Interviewer: What chemical problem does this site on the bacterial ribonuclease VapC pose?

Designer: Hydrophobic helix side chains lie beside loops bearing acids and exposed backbone, so an antibody must combine nonpolar packing with hydrogen bonding. All structures and outcomes here are computed by comparing predicted interfaces, not measured.

Interviewer: The target is: MTVVVDASVVVAALVDAGSAGTWAEDLLQSEPLAAPHLMPVEAANIVRRAAIAGDISTDVAALAHMDLVTLPVELFPYEPFAPRVWELHRNLTAYEAWYVSLAEALGASLATLDGRLRRSSGPRCRFLAPANRPSRRPKAQ

The starting Fv, numbered sequentially along each chain, is: VH: QVQLVQSGAEVKKPGASVKVSCKASGYTFTDHDMNWVRQAPGQGLEWMGEIDADDGETYYDEKFQGRVTMTRDTSISTAYMELSRLRSDDTAVYYCARKPLMGGGNYTYWGQGTTVTVSS VL: DIQMTQSPSFLSASVGDRVTITCRASQSISKSLAWYQQKPEKAPKRLIYKASNLQSGVPSRFSGSGSGTEFTLTISSLQPEDFATYYCQQTYDDEGTFGQGTKLEIK

A model of the two together, with the target as the first chain:
């Protein structure tokens, strides 16, 4: 039911011109959404970086930011999750652990495009990612 | 302003190797995958592969698997593509192209191209 | 493998004409399509991304439309500098397949 979304998924829904964008759009439209209060700030910064890098136009970036601000998502503060975030600190950044801790507490899946996070040890939540490919191919060996 | 500046034209004999460089400026090099696309004379554009500029992981089109090696040097913001066992049908212009931060393989910025001529 | 087919392969038109180039995908790619312009001996330049988003600095006479398997690039009033070859590219996956190109000549 409720899905915790990270900034990568939200930004993909807003500006990604590939299959991850299509997948993310469908997810955001079909599920109730939750995220840490950090998520909109992270997403806004990614949109900013894409515009500065020339990947998207200034007009597209402005529309994406407007859509981000109006996205119906339930936002959660850090403090209730701080103990679990700290339990995860050896394997995850505090940013990642916040998303994971929220998903665990809600009994929700965590949607992410980050393959490293999905493969990490420590999380007890399920993950959602696009089925058509991993976020990165295995390293050549 | 983003720039991708490639190494100069090369003339090679069949069986040799060529290594093309692509020096990036005007952006954070490790944020964007670098792609290589070639164009034979009078032909269309053909994707060869990509490299993750951050961790160096590579993905090659099956046509070039075993002959192509893509590398990068993050200290000088430069990507490299090496093609071995050259044949006359490898004569083409080789481009580096920057992938966006997110999305499928589409390219906002391209290098100027490097002409590689393979003749006996 | 996603195949991209452009039509026409060759187009001759006069300054001021409205021209349309079409691109078909072998499977649905939603709006994951880019259009490029390539002038002789130059690198391609992205005109349009995500089917209809105009790249900054591209003249407004260029527009793109379509979704799923069928896409169009339109030049509303052809200018002398629009002589080029035009490519579509699916951006759905990382391998990014290009169409075979449309060469536009100006009479």
């Amino acid at each position: 039911m409720t899905v915790v979304v990270d900034a990568s998924v939200v930004v993909a829904a807003l500006v990604d011109a590939g299959s991850a964008g299509t997948w993310a759009e469908d997810l955001l439209q079909s599920e109730p959404l939750a995220a840490p209060h950090l998520m909109p700030v992270e997403a806004a910064n990614i949109v900013r970086r894409a515009a500065i890098a020339g990947d998207i136009s200034t007009d597209v970036a402005a529309l994406a930011h407007m859509d981000l601000v109006t996205l119906p998502v339930e936002l959660f503060p850090y403090e209730p999750f701080a103990p679990r975030v700290w339990e995860l600190h050896r394997n995850l950044t505090a940013y990642e652990a916040w998303y994971v801790s929220l998903a665990e507490a809600l009994g929700a899946s965590l949607a992410t495009l980050d393959g490293r996070l999905r493969r990490s040890s420590g999380p007890r939540c399920r993950f959602l990612a696009p089925a058509n490919r991993p976020s990165r191919r295995p390293k050549a060996q | 302003q983003v720039q991708l500046v490639q190494s100069g034209a090369e003339v090679k004999k069949p069986g040799a190797s060529v290594k093309v460089s692509c020096k990036a400026s005007g952006y954070t090099f490790t944020d964007h995958d670098m792609n290589w696309v070639r164009q034979a004379p009078g032909q269309g554009l053909e994707w060869m592969g990509e490299i993750d500029a951050d961790d160096g992981e590579t993905y090659y089109d099956e046509k070039f698997q075993g002959r192509v090696t893509m590398t990068r040097d993050t200290s000088i913001s430069t990507a490299y593509m090496e093609l071995s066992r050259l044949r006359s049908d490898d004569t083409a212009v080789y481009y580096c192209a920057r992938k966006p931060l997110m999305g499928g393989g589409n390219y906002t910025y391209w290098g100027q191209g490097t002409t590689v001529t393979v003749s006996s | 493998d996603i195949q991209m087919t452009q039509s026409p392969s060759f187009l001759s038109a006069s300054v001021g004409d409205r021209v349309t180039i079409t691109c078909r995908a072998s499977q649905s790619i939603s709006k994951s399509l880019a259009w490029y312009q390539q002038k002789p001996e130059k690198a391609p330049k992205r005109l349009i991304y995500k089917a209809s988003n105009l790249q900054s600095g591209v003249p407004s006479r260029f527009s793109g439309s379509g979704s799923g398997t069928e896409f169009t690039l339109t030049i509303s009033s052809l200018q002398p500098e629009d002589f080029a070859t035009y490519y579509c590219q699916q951006t759905y996956d990382d391998e990014g397949t290009f169409g075979q190109g449309t060469k536009l000549e100006i009479k």

What does the first round change?

Designer: VH E57->D / VL S56->N. The glutamate rests against target K139, and the serine grazes target S57. The pair ranks better and becomes the baseline. VH D57 has no steady partner, but VL N56 meets target S57 and hydrogen-bonds to the T58 backbone, which may explain the gain.

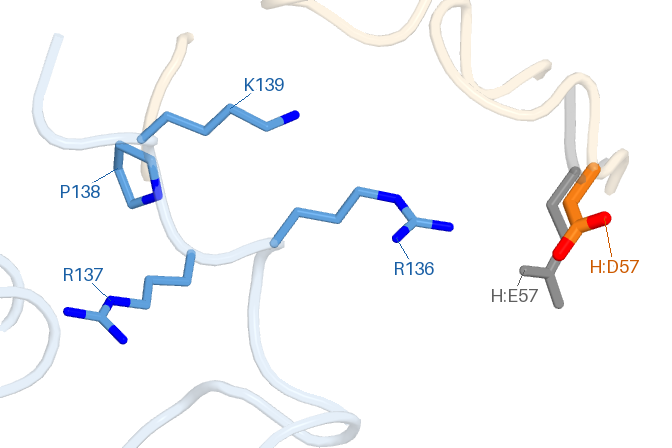
VH E57->D near target R137 and K139, with the old side chain gray, the new orange and target residues blue. Here and below, any dashes link polar atoms that lie close in one sampled model; the description keeps to bonds found in a majority of the models.

Interviewer: And VH G103->S, in CDR-H3?

Designer: The glycine backbone hydrogen-bonds to target D16 and S135. Predicted binding is much weaker. Serine only brushes target D16, A17 and G18, suggesting that this turn needs glycine's size or flexibility.

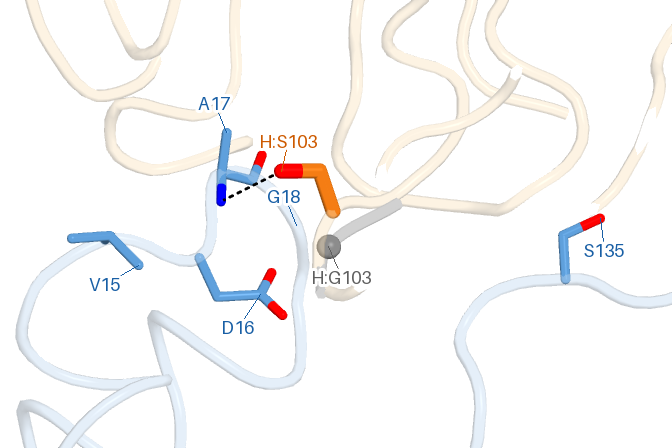
VH G103->S near target D16, A17 and G18.

Interviewer: What about VH Y109->E / VL S30->N?

Designer: The tyrosine touches target G54, the serine target T22. This ranks far worse. Although VL N30 hydrogen-bonds to target T22, VH E109 approaches target D55, making charge repulsion the likely problem.

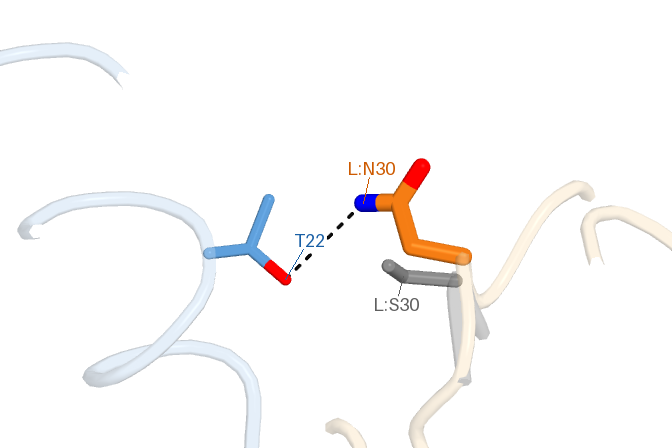
VL S30->N beside target T22.

Interviewer: How does VH L101->D / VL N56->S fare?

Designer: The leucine covers target R49, A50 and P138, with a backbone bond to D55; the asparagine holds target S57 and T58. The pair is predicted to be severely damaging. No reliable pose emerges, so I can only suspect that charge suits the leucine's packed position poorly.

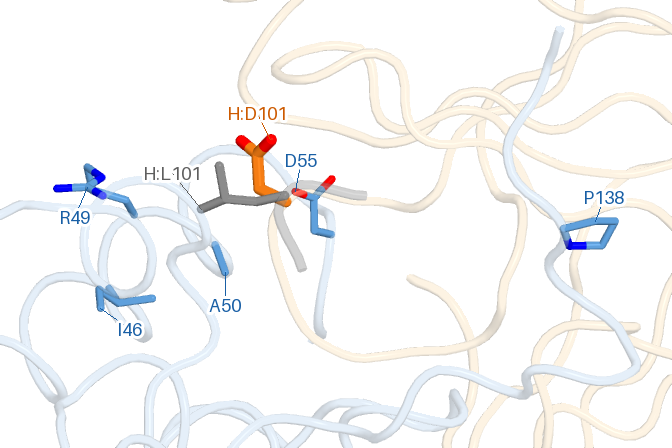
VH L101->D with target R49, A50 and D55.

Interviewer: And VL Y49->I / N53->V / T91->Y?

Designer: Framework Y49 engages target I56 and S57, the asparagine touches target V60, and the threonine bonds to target A17's backbone. The variant ranks far worse. Its placement is uncertain, so contacts cannot identify a culprit.

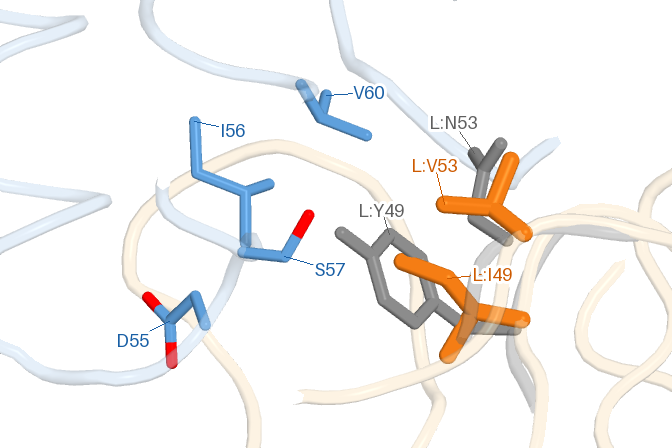
VL Y49->I / N53->V laid onto the earlier pose, near target I56, S57 and V60.

Interviewer: What happens with VL T91->Y / D94->Q, in CDR-L3?

Designer: The threonine has that backbone bond, while the aspartate hardly reaches target R133. These mutations are predicted to destabilize the complex greatly. VL Q94 meets target P134, and VL Y91 presses against target A17 without the bond. Tyrosine is plausibly too bulky, though it is never tested alone.

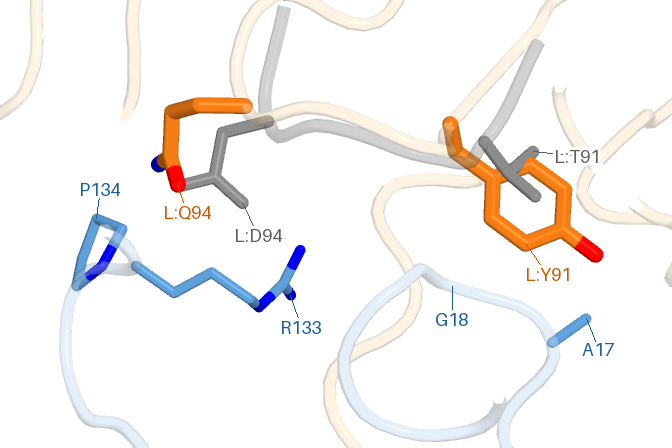
VL T91->Y / D94->Q near target A17 and P134.

Interviewer: And VH M102->V?

Designer: Methionine contacts target V11, V15, I46 and P138. Valine is predicted to be advantageous and joins the baseline. It keeps target V11 and V15 and adds D16, while VH D57 gains a salt bridge to target K139. A compact, less flexible hydrophobe may settle more easily here.

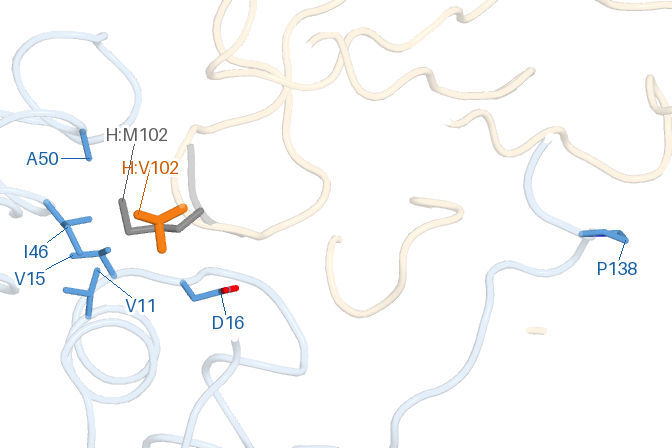
VH M102->V among target V11, V15, D16 and I46.

Interviewer: What of VH Y59->N / VL T91->S?

Designer: The tyrosine lies against target S135 and K139; the threonine bonds to target A17. The pair ranks about level and is not kept. Serine preserves the bond, suggesting a small hydroxyl suffices. VH N59 lacks steady contacts and VH D57 loses its bridge, perhaps offset by new bridges to target R136.

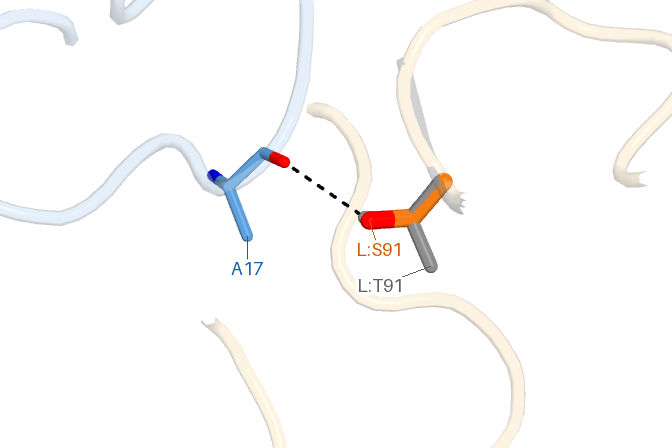
VL T91->S beside target A17.

Interviewer: And VH N106->D / VH T108->S / VL Y92->W?

Designer: Respectively, the old residues graze target A17, touch D55, and both pack and hydrogen-bond with S19. Predicted binding is stronger, so all three enter the baseline. VH D106 stays peripheral, VH S108 hydrogen-bonds to target D55, and VL W92 keeps its backbone bonds while reaching target T22. Either new contact could contribute.

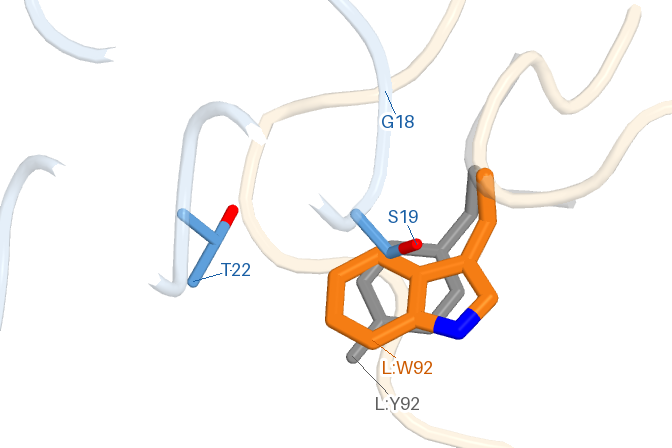
VL Y92->W near target S19 and T22.

Interviewer: How about VH R98->Q / VL Y49->H / VL Q55->F?

Designer: The arginine pairs with target D55 and bonds to the A53 backbone. The tyrosine holds target I56 and S57, and the glutamine skims target G54. The set ranks worse. All three replacements make only glancing contact, so the lost salt bridge and hydrogen bonds probably matter.

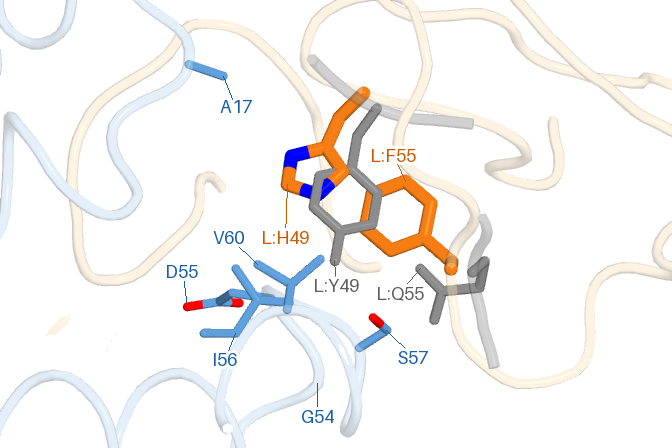
VL Y49->H / Q55->F along target G54 to S57.

Interviewer: And VL K50->L, in CDR-L2?

Designer: Lysine touches target A17 and forms a salt bridge with target E25. Leucine is predicted to be highly damaging. The bridge disappears, the pose shifts, and CDR-H3 loses contacts with target D16 and G54. The charge appears to help position the whole antibody.

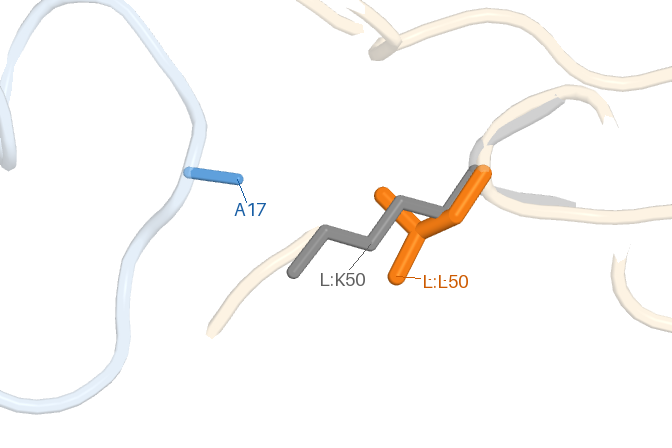
VL K50->L near target A17, with the old binder laid onto the new pose.

Interviewer: What does VL S32->F / W92->H do?

Designer: The serine bonds to target A17's backbone, and the tryptophan spans target S19 and T22. Predicted binding becomes far weaker. Phenylalanine touches target G18 but cannot supply that bond; histidine loses target T22 and one backbone bond to S19. Either loss could be responsible.

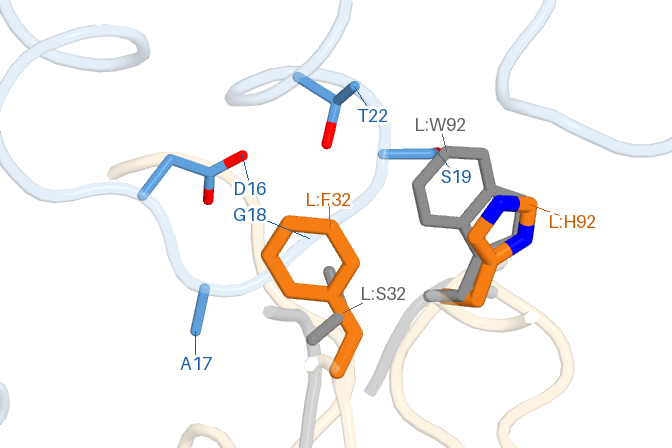
VL S32->F / W92->H near target A17, G18, S19 and T22.

Interviewer: And VH Y109->K?

Designer: The ring sits against target G54. Lysine is predicted to be tolerated, leaving the baseline unchanged. It has no steady contact, so the ring seems dispensable, consistent with glutamate's charge being the earlier trouble.

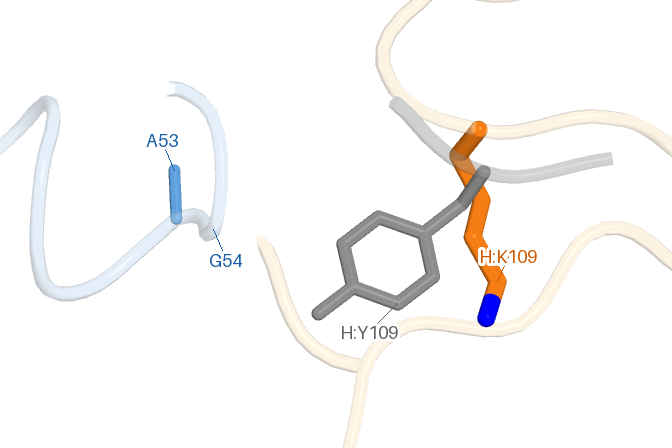
VH Y109->K near target A53 and G54.

Interviewer: What about VL E95->T?

Designer: Glutamate forms a salt bridge with target R137. The ranking hardly moves, and the baseline stays. Threonine makes no lasting contact, so this bridge to the target's tail probably adds little.

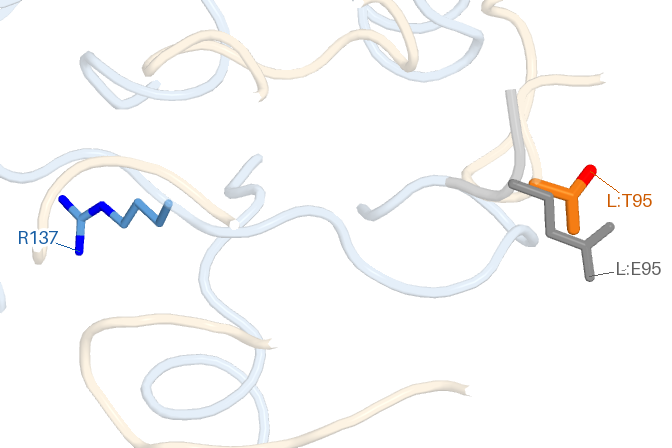
VL E95->T near target R137.

Interviewer: And VH V102->L / VL N56->S?

Designer: Valine contacts target V11, V15 and D16; asparagine hydrogen-bonds to target T58. The pair is predicted to destabilize the complex. Leucine trades target D16 for I46, resembling methionine, and serine gives up the bonds to target T58. Both may cost something.

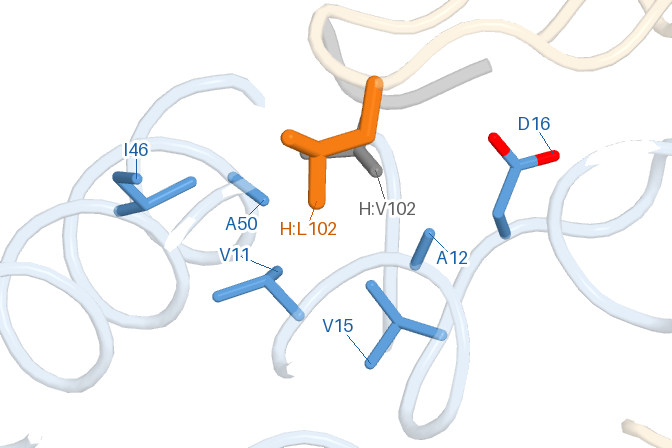
VH V102->L among target V11, V15, D16 and I46.

Interviewer: Which design ranks best overall?

Designer: The one carrying VH E57->D / M102->V / N106->D / T108->S and VL S56->N / Y92->W. It ranks far better than the start, with a confidently predicted interface.

Its sequence is: VH: QVQLVQSGAEVKKPGASVKVSCKASGYTFTDHDMNWVRQAPGQGLEWMGEIDADDGDTYYDEKFQGRVTMTRDTSISTAYMELSRLRSDDTAVYYCARKPLVGGGDYSYWGQGTTVTVSS VL: DIQMTQSPSFLSASVGDRVTITCRASQSISKSLAWYQQKPEKAPKRLIYKASNLQNGVPSRFSGSGSGTEFTLTISSLQPEDFATYYCQQTWDDEGTFGQGTKLEIK

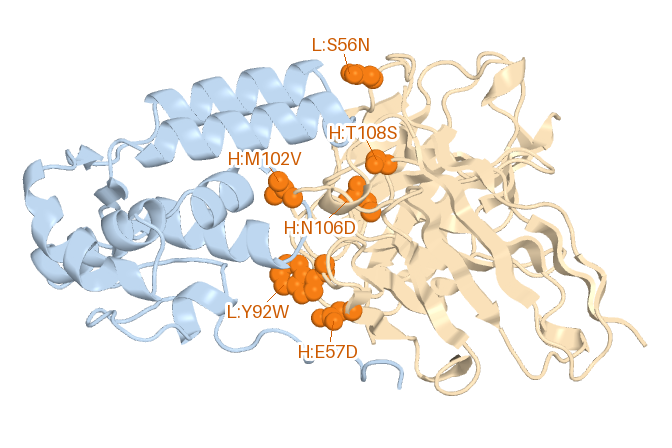
The final complex, target pale blue and binder pale orange, with side chains that differ from the start as orange spheres.

Interviewer: What does this target want from a binder?

Designer: Single mutations give the clearest evidence: the predictions favor compact, hydrophobic VH V102 against target V11 and V15, glycine at VH 103, and positive VL K50 opposite target E25.

Combined mutations suggest keeping hydrophobic VH L101, with VH R98 and S108 as polar partners for target D55. They also favor small hydroxyls at VL 32 and 91 for target A17's backbone, a large aromatic at VL 92, and VL Y49 and N56 to hydrogen-bond along target S57 and T58.

Contacts with the target's tail look more negotiable. Avoid acids at VH 101 and 109, near target D55, and bulky replacements for the small residues lining the target's D16 to G18 loop.